Scientist: The site centres on a phenylalanine in a helix of the target, a PilZ domain-containing protein from Spirochaetales.

The target sequence is: MKLLLVLGSDDTYNLISLYVKPLGFELIRYHHVLKAMDNIDETDPAGIIISARDFPRHWKTMVQFVRSERPKDACPIIILKGDNFPLEETSKAFFLGVSGIVSETLDNSSEVDRLQGILSRYMPVDEKRRTRRYHAENWQRFNFIFANPRDQILITGEVKTISSGGLSFLPDHANLMKDVNLNTELTECSLRAGSVILSPVCRLARTGRIVSMEFLSFQDNEQDILDKYIESLPLKELKYKELPTEVEPVEEPASSP

The starting minibinder is: MKYKFVRRLEERLSEGELIDFVKNFLEMRADDDDGGGPLAAELLASVSSRESAVEAYVSYLEQ

What surrounds that phenylalanine?

Colleague: The target's F65 forms a nonpolar patch with L34 and M37, and the site also includes acidic D38, D41 and E69 and basic R57, K60 and K92. Every structure and outcome here is computed rather than measured.

Scientist: How does the first replacement, R29Y in the binder's second helix, affect binding?

Colleague: Negatively, the prediction says. Arginine hydrogen-bonds to the backbone of target R57 and rests against R57 and K60. Tyrosine keeps only the K60 contact, and binder Q63 also loses its bond to R57. Those losses may outweigh any relief from crowded positive charges. The start remains the working design.

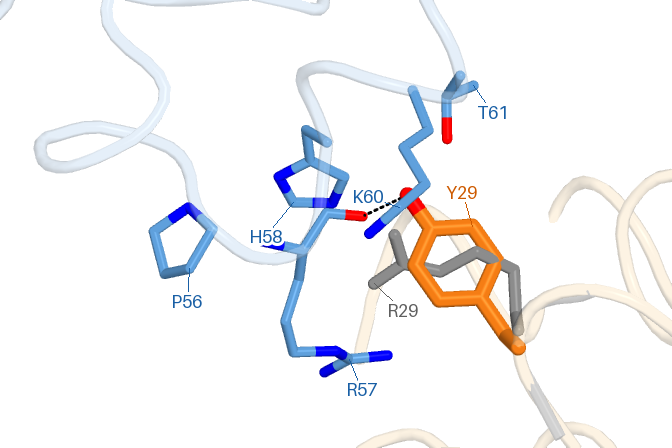
R29Y is shown near target R57, K60 and T61, with the old binder laid onto the new pose, the old side chain gray, the new one orange and target residues blue. Throughout, dashed lines are the polar contacts of just the one model drawn; the text follows the consensus of the predictions, so the two can differ.

Scientist: Does Y3E/K4F disrupt association with the target?

Colleague: Yes, it is predicted to disrupt it severely. The binder's loop residue Y3 lies against target L34, and K4, in the first helix, engages target D38 and E42. The variant cannot be placed reliably, so its contacts are unknown. Adding an acid and removing a base near acidic residues may hurt, but neither replacement can be singled out.

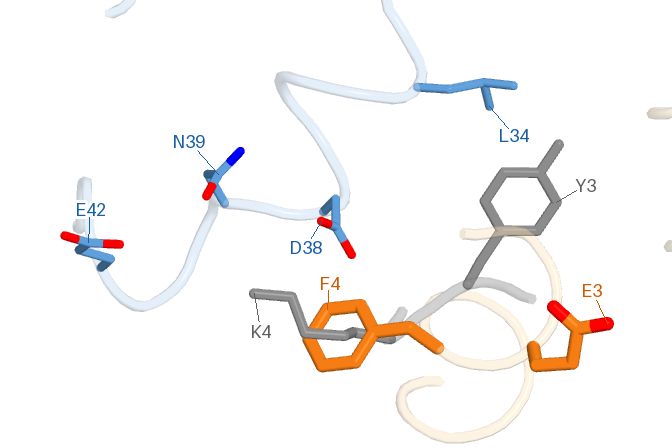
Y3E/K4F is shown with target L34, D38 and E42.

Scientist: Which binds more tightly, the M28I variant or the working design?

Colleague: The variant, as modelled, so M28I is carried forward. Methionine, in the second helix, touches target K92 and L96. Isoleucine keeps those, adds K60 and F95, and gains a backbone hydrogen bond to K92. Its branched shape probably suits this surface of nonpolar side chains and lysine stems.

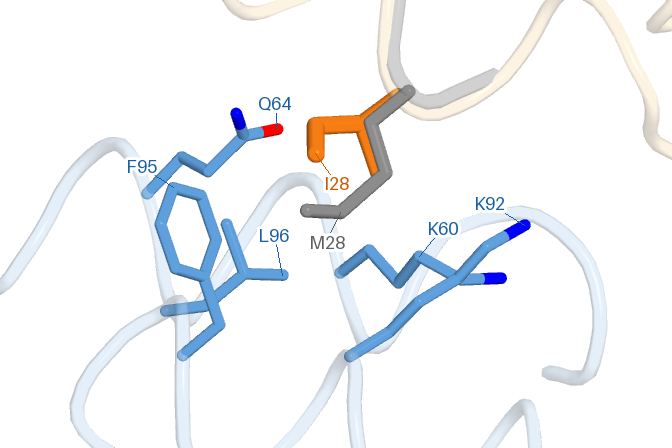
M28I is shown with target K60, K92, F95 and L96.

Scientist: Would S48T/Y57F bind more weakly or more strongly?

Colleague: More weakly, by prediction, so it is dropped. Binder loop position 48 has no lasting target contact with either side chain. Y57, in the fourth helix, grazes target M37 and T61, whereas phenylalanine makes no steady contact, and binder F25 leaves target Q64. The hydroxyl may matter, though this step doesn't isolate it.

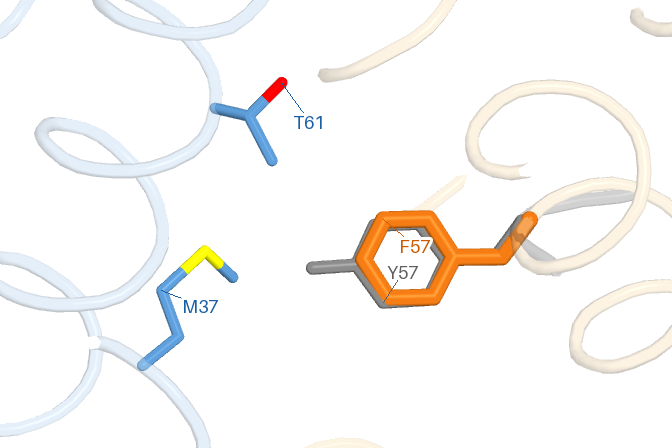
Y57F is shown with target M37 and T61.

Scientist: Does Y3L/Y57Q strengthen binding?

Colleague: No, predicted binding gets much weaker. The binder gives up the rings that meet target L34 and brush M37 and T61, and no dependable bound arrangement emerges. Those tyrosines may support the interface or the binder's fold, but their contributions can't be separated.

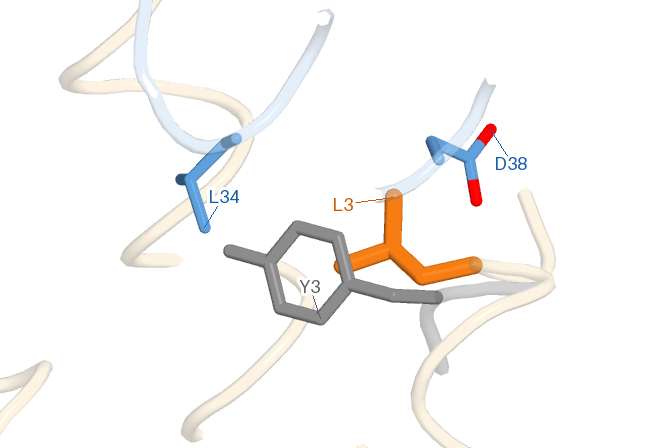
Y3L is shown with target L34 and D38.

Scientist: What impact does R29Q have?

Colleague: A negative one, in the model. In the working design, R29 hydrogen-bonds to target T61 and Q64 and leans on K60. Glutamine retains only the K60 contact, and binder D31 loses its salt bridge to target K92. The shorter side chain may not reach arginine's partners.

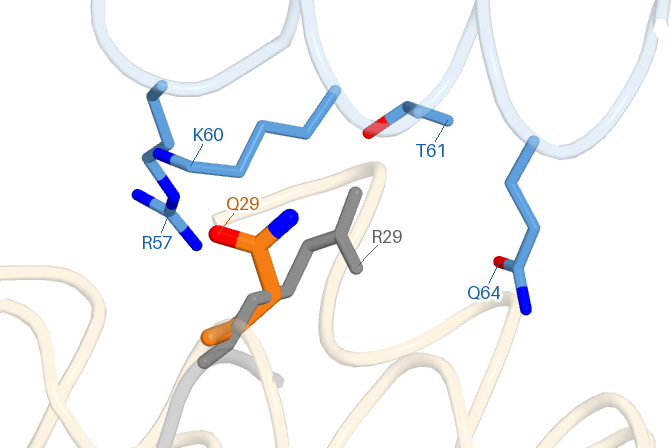
R29Q is shown with target K60, T61 and Q64.

Scientist: Does R29G disrupt the association?

Colleague: Yes, the computed disruption is large. Glycine keeps none of arginine's contacts with target K60, T61 and Q64, and binder I28 and D31 lose their polar links to target K92. Removing the side chain probably leaves a gap and may loosen the helix.

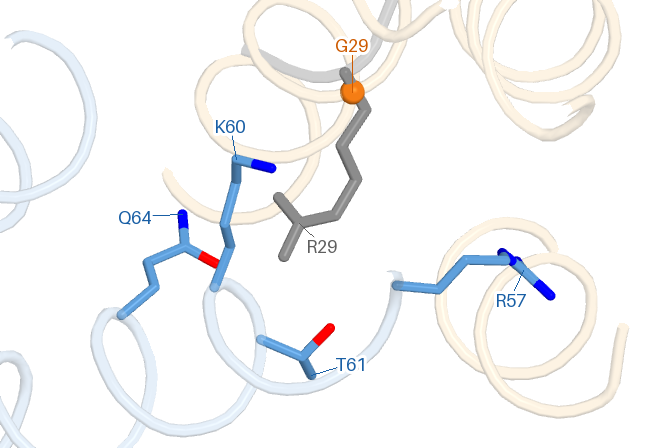
R29G is shown with target K60, T61 and Q64.

Scientist: Compare D32N with the working design. Which binds more tightly?

Colleague: The working design, by a wide predicted margin. D32, in a binder loop, forms a salt bridge with target K92 despite lying near acidic E89. Asparagine only skims target K60 and K92, and binder I28 loses its K92 hydrogen bond and F95 contact. Since the side chains are similar in size, charge is the likely reason.

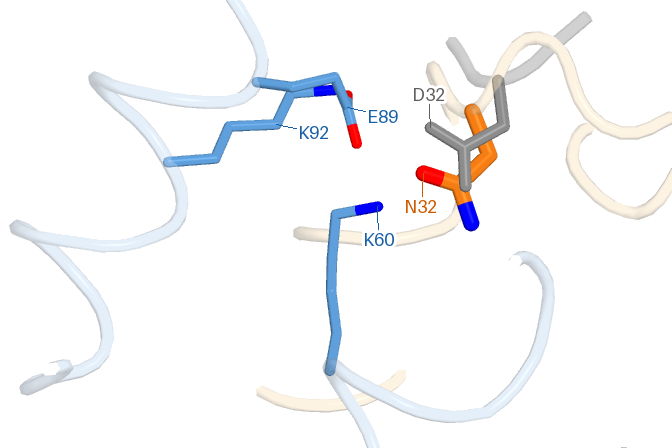
D32N is shown with target K60, E89 and K92.

Scientist: Would F5Y make binding weaker or stronger?

Colleague: Much weaker is the expectation. Binder F5, in the first helix, nestles among target L34, M37, D38 and F65. Tyrosine keeps the same contacts, so they don't explain the drop. Nearby, however, binder Y3 leaves target L34, and binder R8 stops resting on target E69. Perhaps a hydroxyl is costly to accommodate in this largely nonpolar patch.

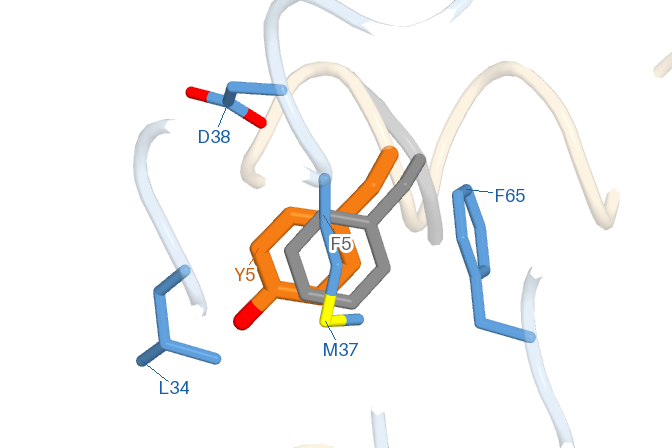
F5Y is shown with target L34, M37, D38 and F65.

Scientist: Does K4A strengthen binding?

Colleague: Yes, it is predicted to, and K4A joins M28I in the working design. Alanine keeps the backbone hydrogen bond to target D38 while giving up lysine's other D38 contacts and its salt bridge to target E42. The contacts don't account for the gain, though alanine's preference for helices could contribute.

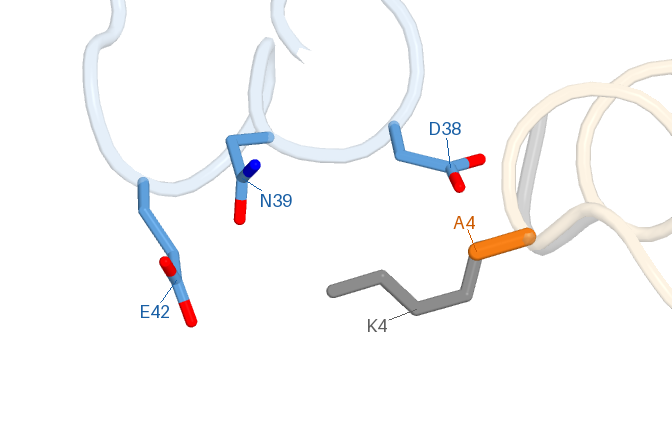
K4A is shown with target D38, N39 and E42.

Scientist: How would you describe the effect of R29K?

Colleague: Negligible, as computed, so arginine stays. Lysine trades the contacts with target K60, T61 and Q64 for a hydrogen bond to the backbone of R57. Binder D32 gains a salt bridge to target K60, while binder I28 loses target K92 and F95 but regains L96. These shifts may cancel.

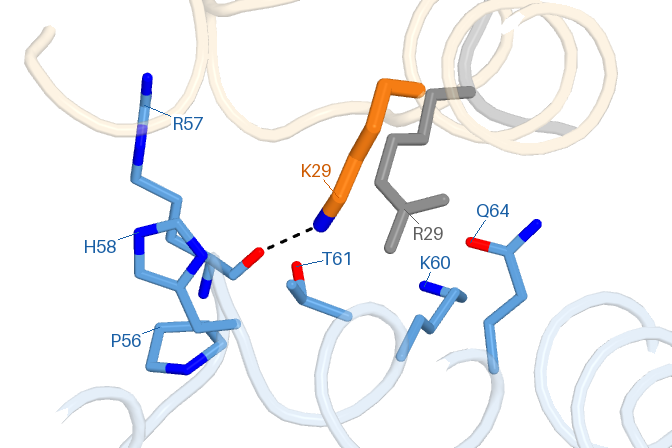
R29K is shown with target R57, K60, T61 and Q64.

Scientist: Does R29V/L61I disrupt association?

Colleague: No, the model has it promoting association, and both replacements are kept. Valine stays against target K60 without arginine's hydrogen bonds. In the fourth helix, binder position 61 exchanges contact with target L34 for a backbone hydrogen bond to H58. Binder A4, F21 and F25 gain contacts with target D38, Q64 and K60, respectively. The binder may seat more snugly overall, but neither replacement can take the credit alone.

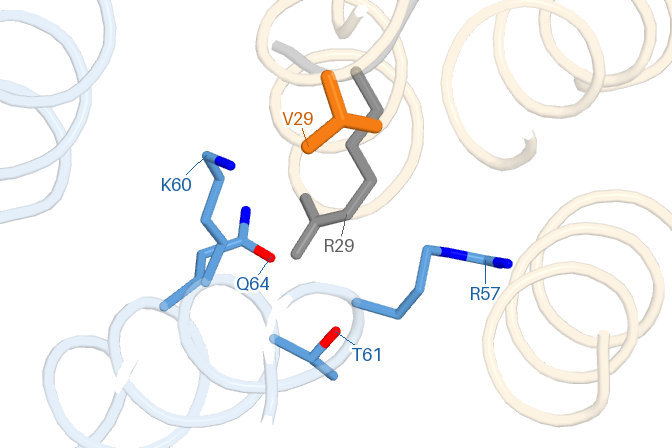
R29V is shown with target K60, T61 and Q64.

Scientist: Which holds the target more tightly, F21Y/N24E or the working design?

Colleague: Neither; they look equivalent in the prediction, so the pair isn't adopted. Both positions lie in the binder's second helix. Tyrosine keeps phenylalanine's contacts with target Q64 but swaps S68 for a hydrogen bond to the backbone of F65. Position 24 moves from grazing target Q64 to lying against F95, and binder V29 loses target K60. It seems an even trade.

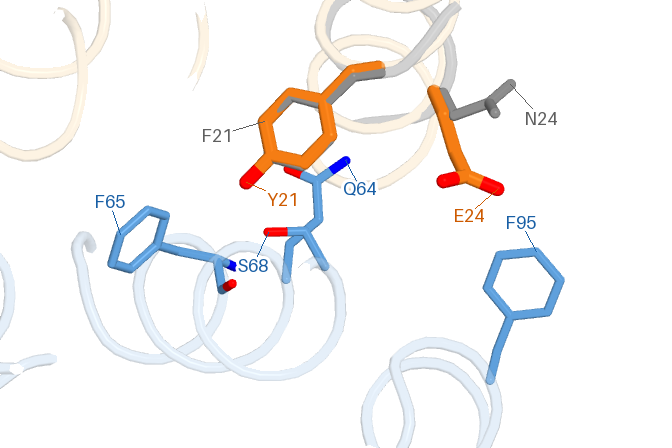
F21Y/N24E is shown with target Q64, F65, S68 and F95.

Scientist: Would D31I bind more weakly or more strongly?

Colleague: Far more weakly, as modelled. The binder's loop aspartate forms a salt bridge with target K92. Isoleucine still touches that lysine but cannot pair with its charge, and hydrogen bonds from binder I28 to K92 and binder Y60 to target R57 disappear. Together with D32N, this suggests that K92 needs acidic partners.

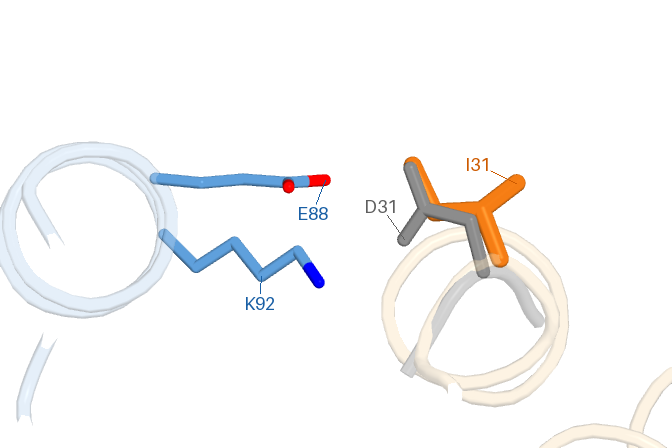
D31I is shown with target E88 and K92.

Scientist: Does R8Y strengthen binding?

Colleague: No, binding is expected to weaken sharply, so R8 stays. From the first helix, it forms salt bridges with target D41 and E69. Tyrosine lies against target D41 and F65 but offers no charge. Binder R12 picks up a bridge to D41, apparently too little to compensate.

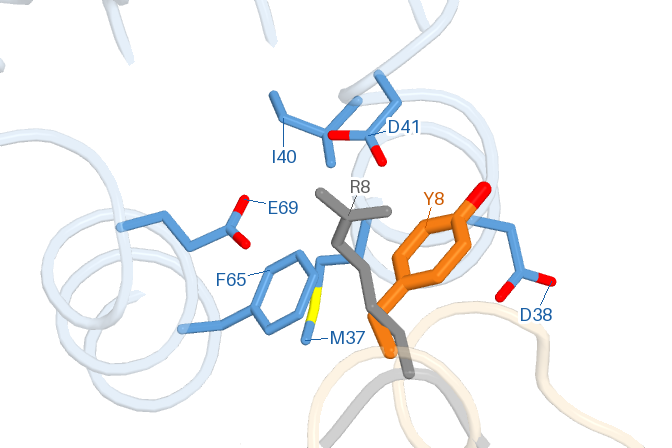
R8Y is shown with target D41, F65 and E69.

Scientist: Which design comes out best overall?

Colleague: The one carrying K4A/M28I/R29V/L61I, which is predicted to bind far better than the start, with a confidently modelled interface.

Its sequence is: MKYAFVRRLEERLSEGELIDFVKNFLEIVADDDDGGGPLAAELLASVSSRESAVEAYVSYIEQ

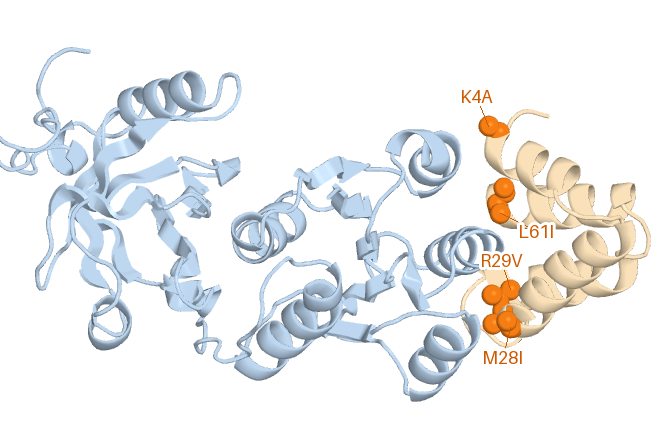
The final complex is shown with the target pale blue, the binder pale orange and the side chains that differ from the start as orange spheres.

Scientist: So what does this target want from a binder?

Colleague: The predictions favor close nonpolar packing flanked by matched charges. On the binder, that means phenylalanine at 5 against target L34, M37 and F65, and isoleucine at 28 against target K92, F95 and L96. It also means arginine at 8 facing target D41 and E69, and aspartates at 31 and 32 around target K92. The binder's rings at 21 and 25 lie over target Q64, though 25 is never varied.

They also favor alanine at binder position 4, and valine at 29 together with isoleucine at 61. The tyrosines at 3 and 57 are best retained, although that evidence comes only from paired replacements. They disfavor a hydroxyl on the ring at 5, glycine, glutamine or tyrosine at 29, and giving up the charge at 8, 31 or 32.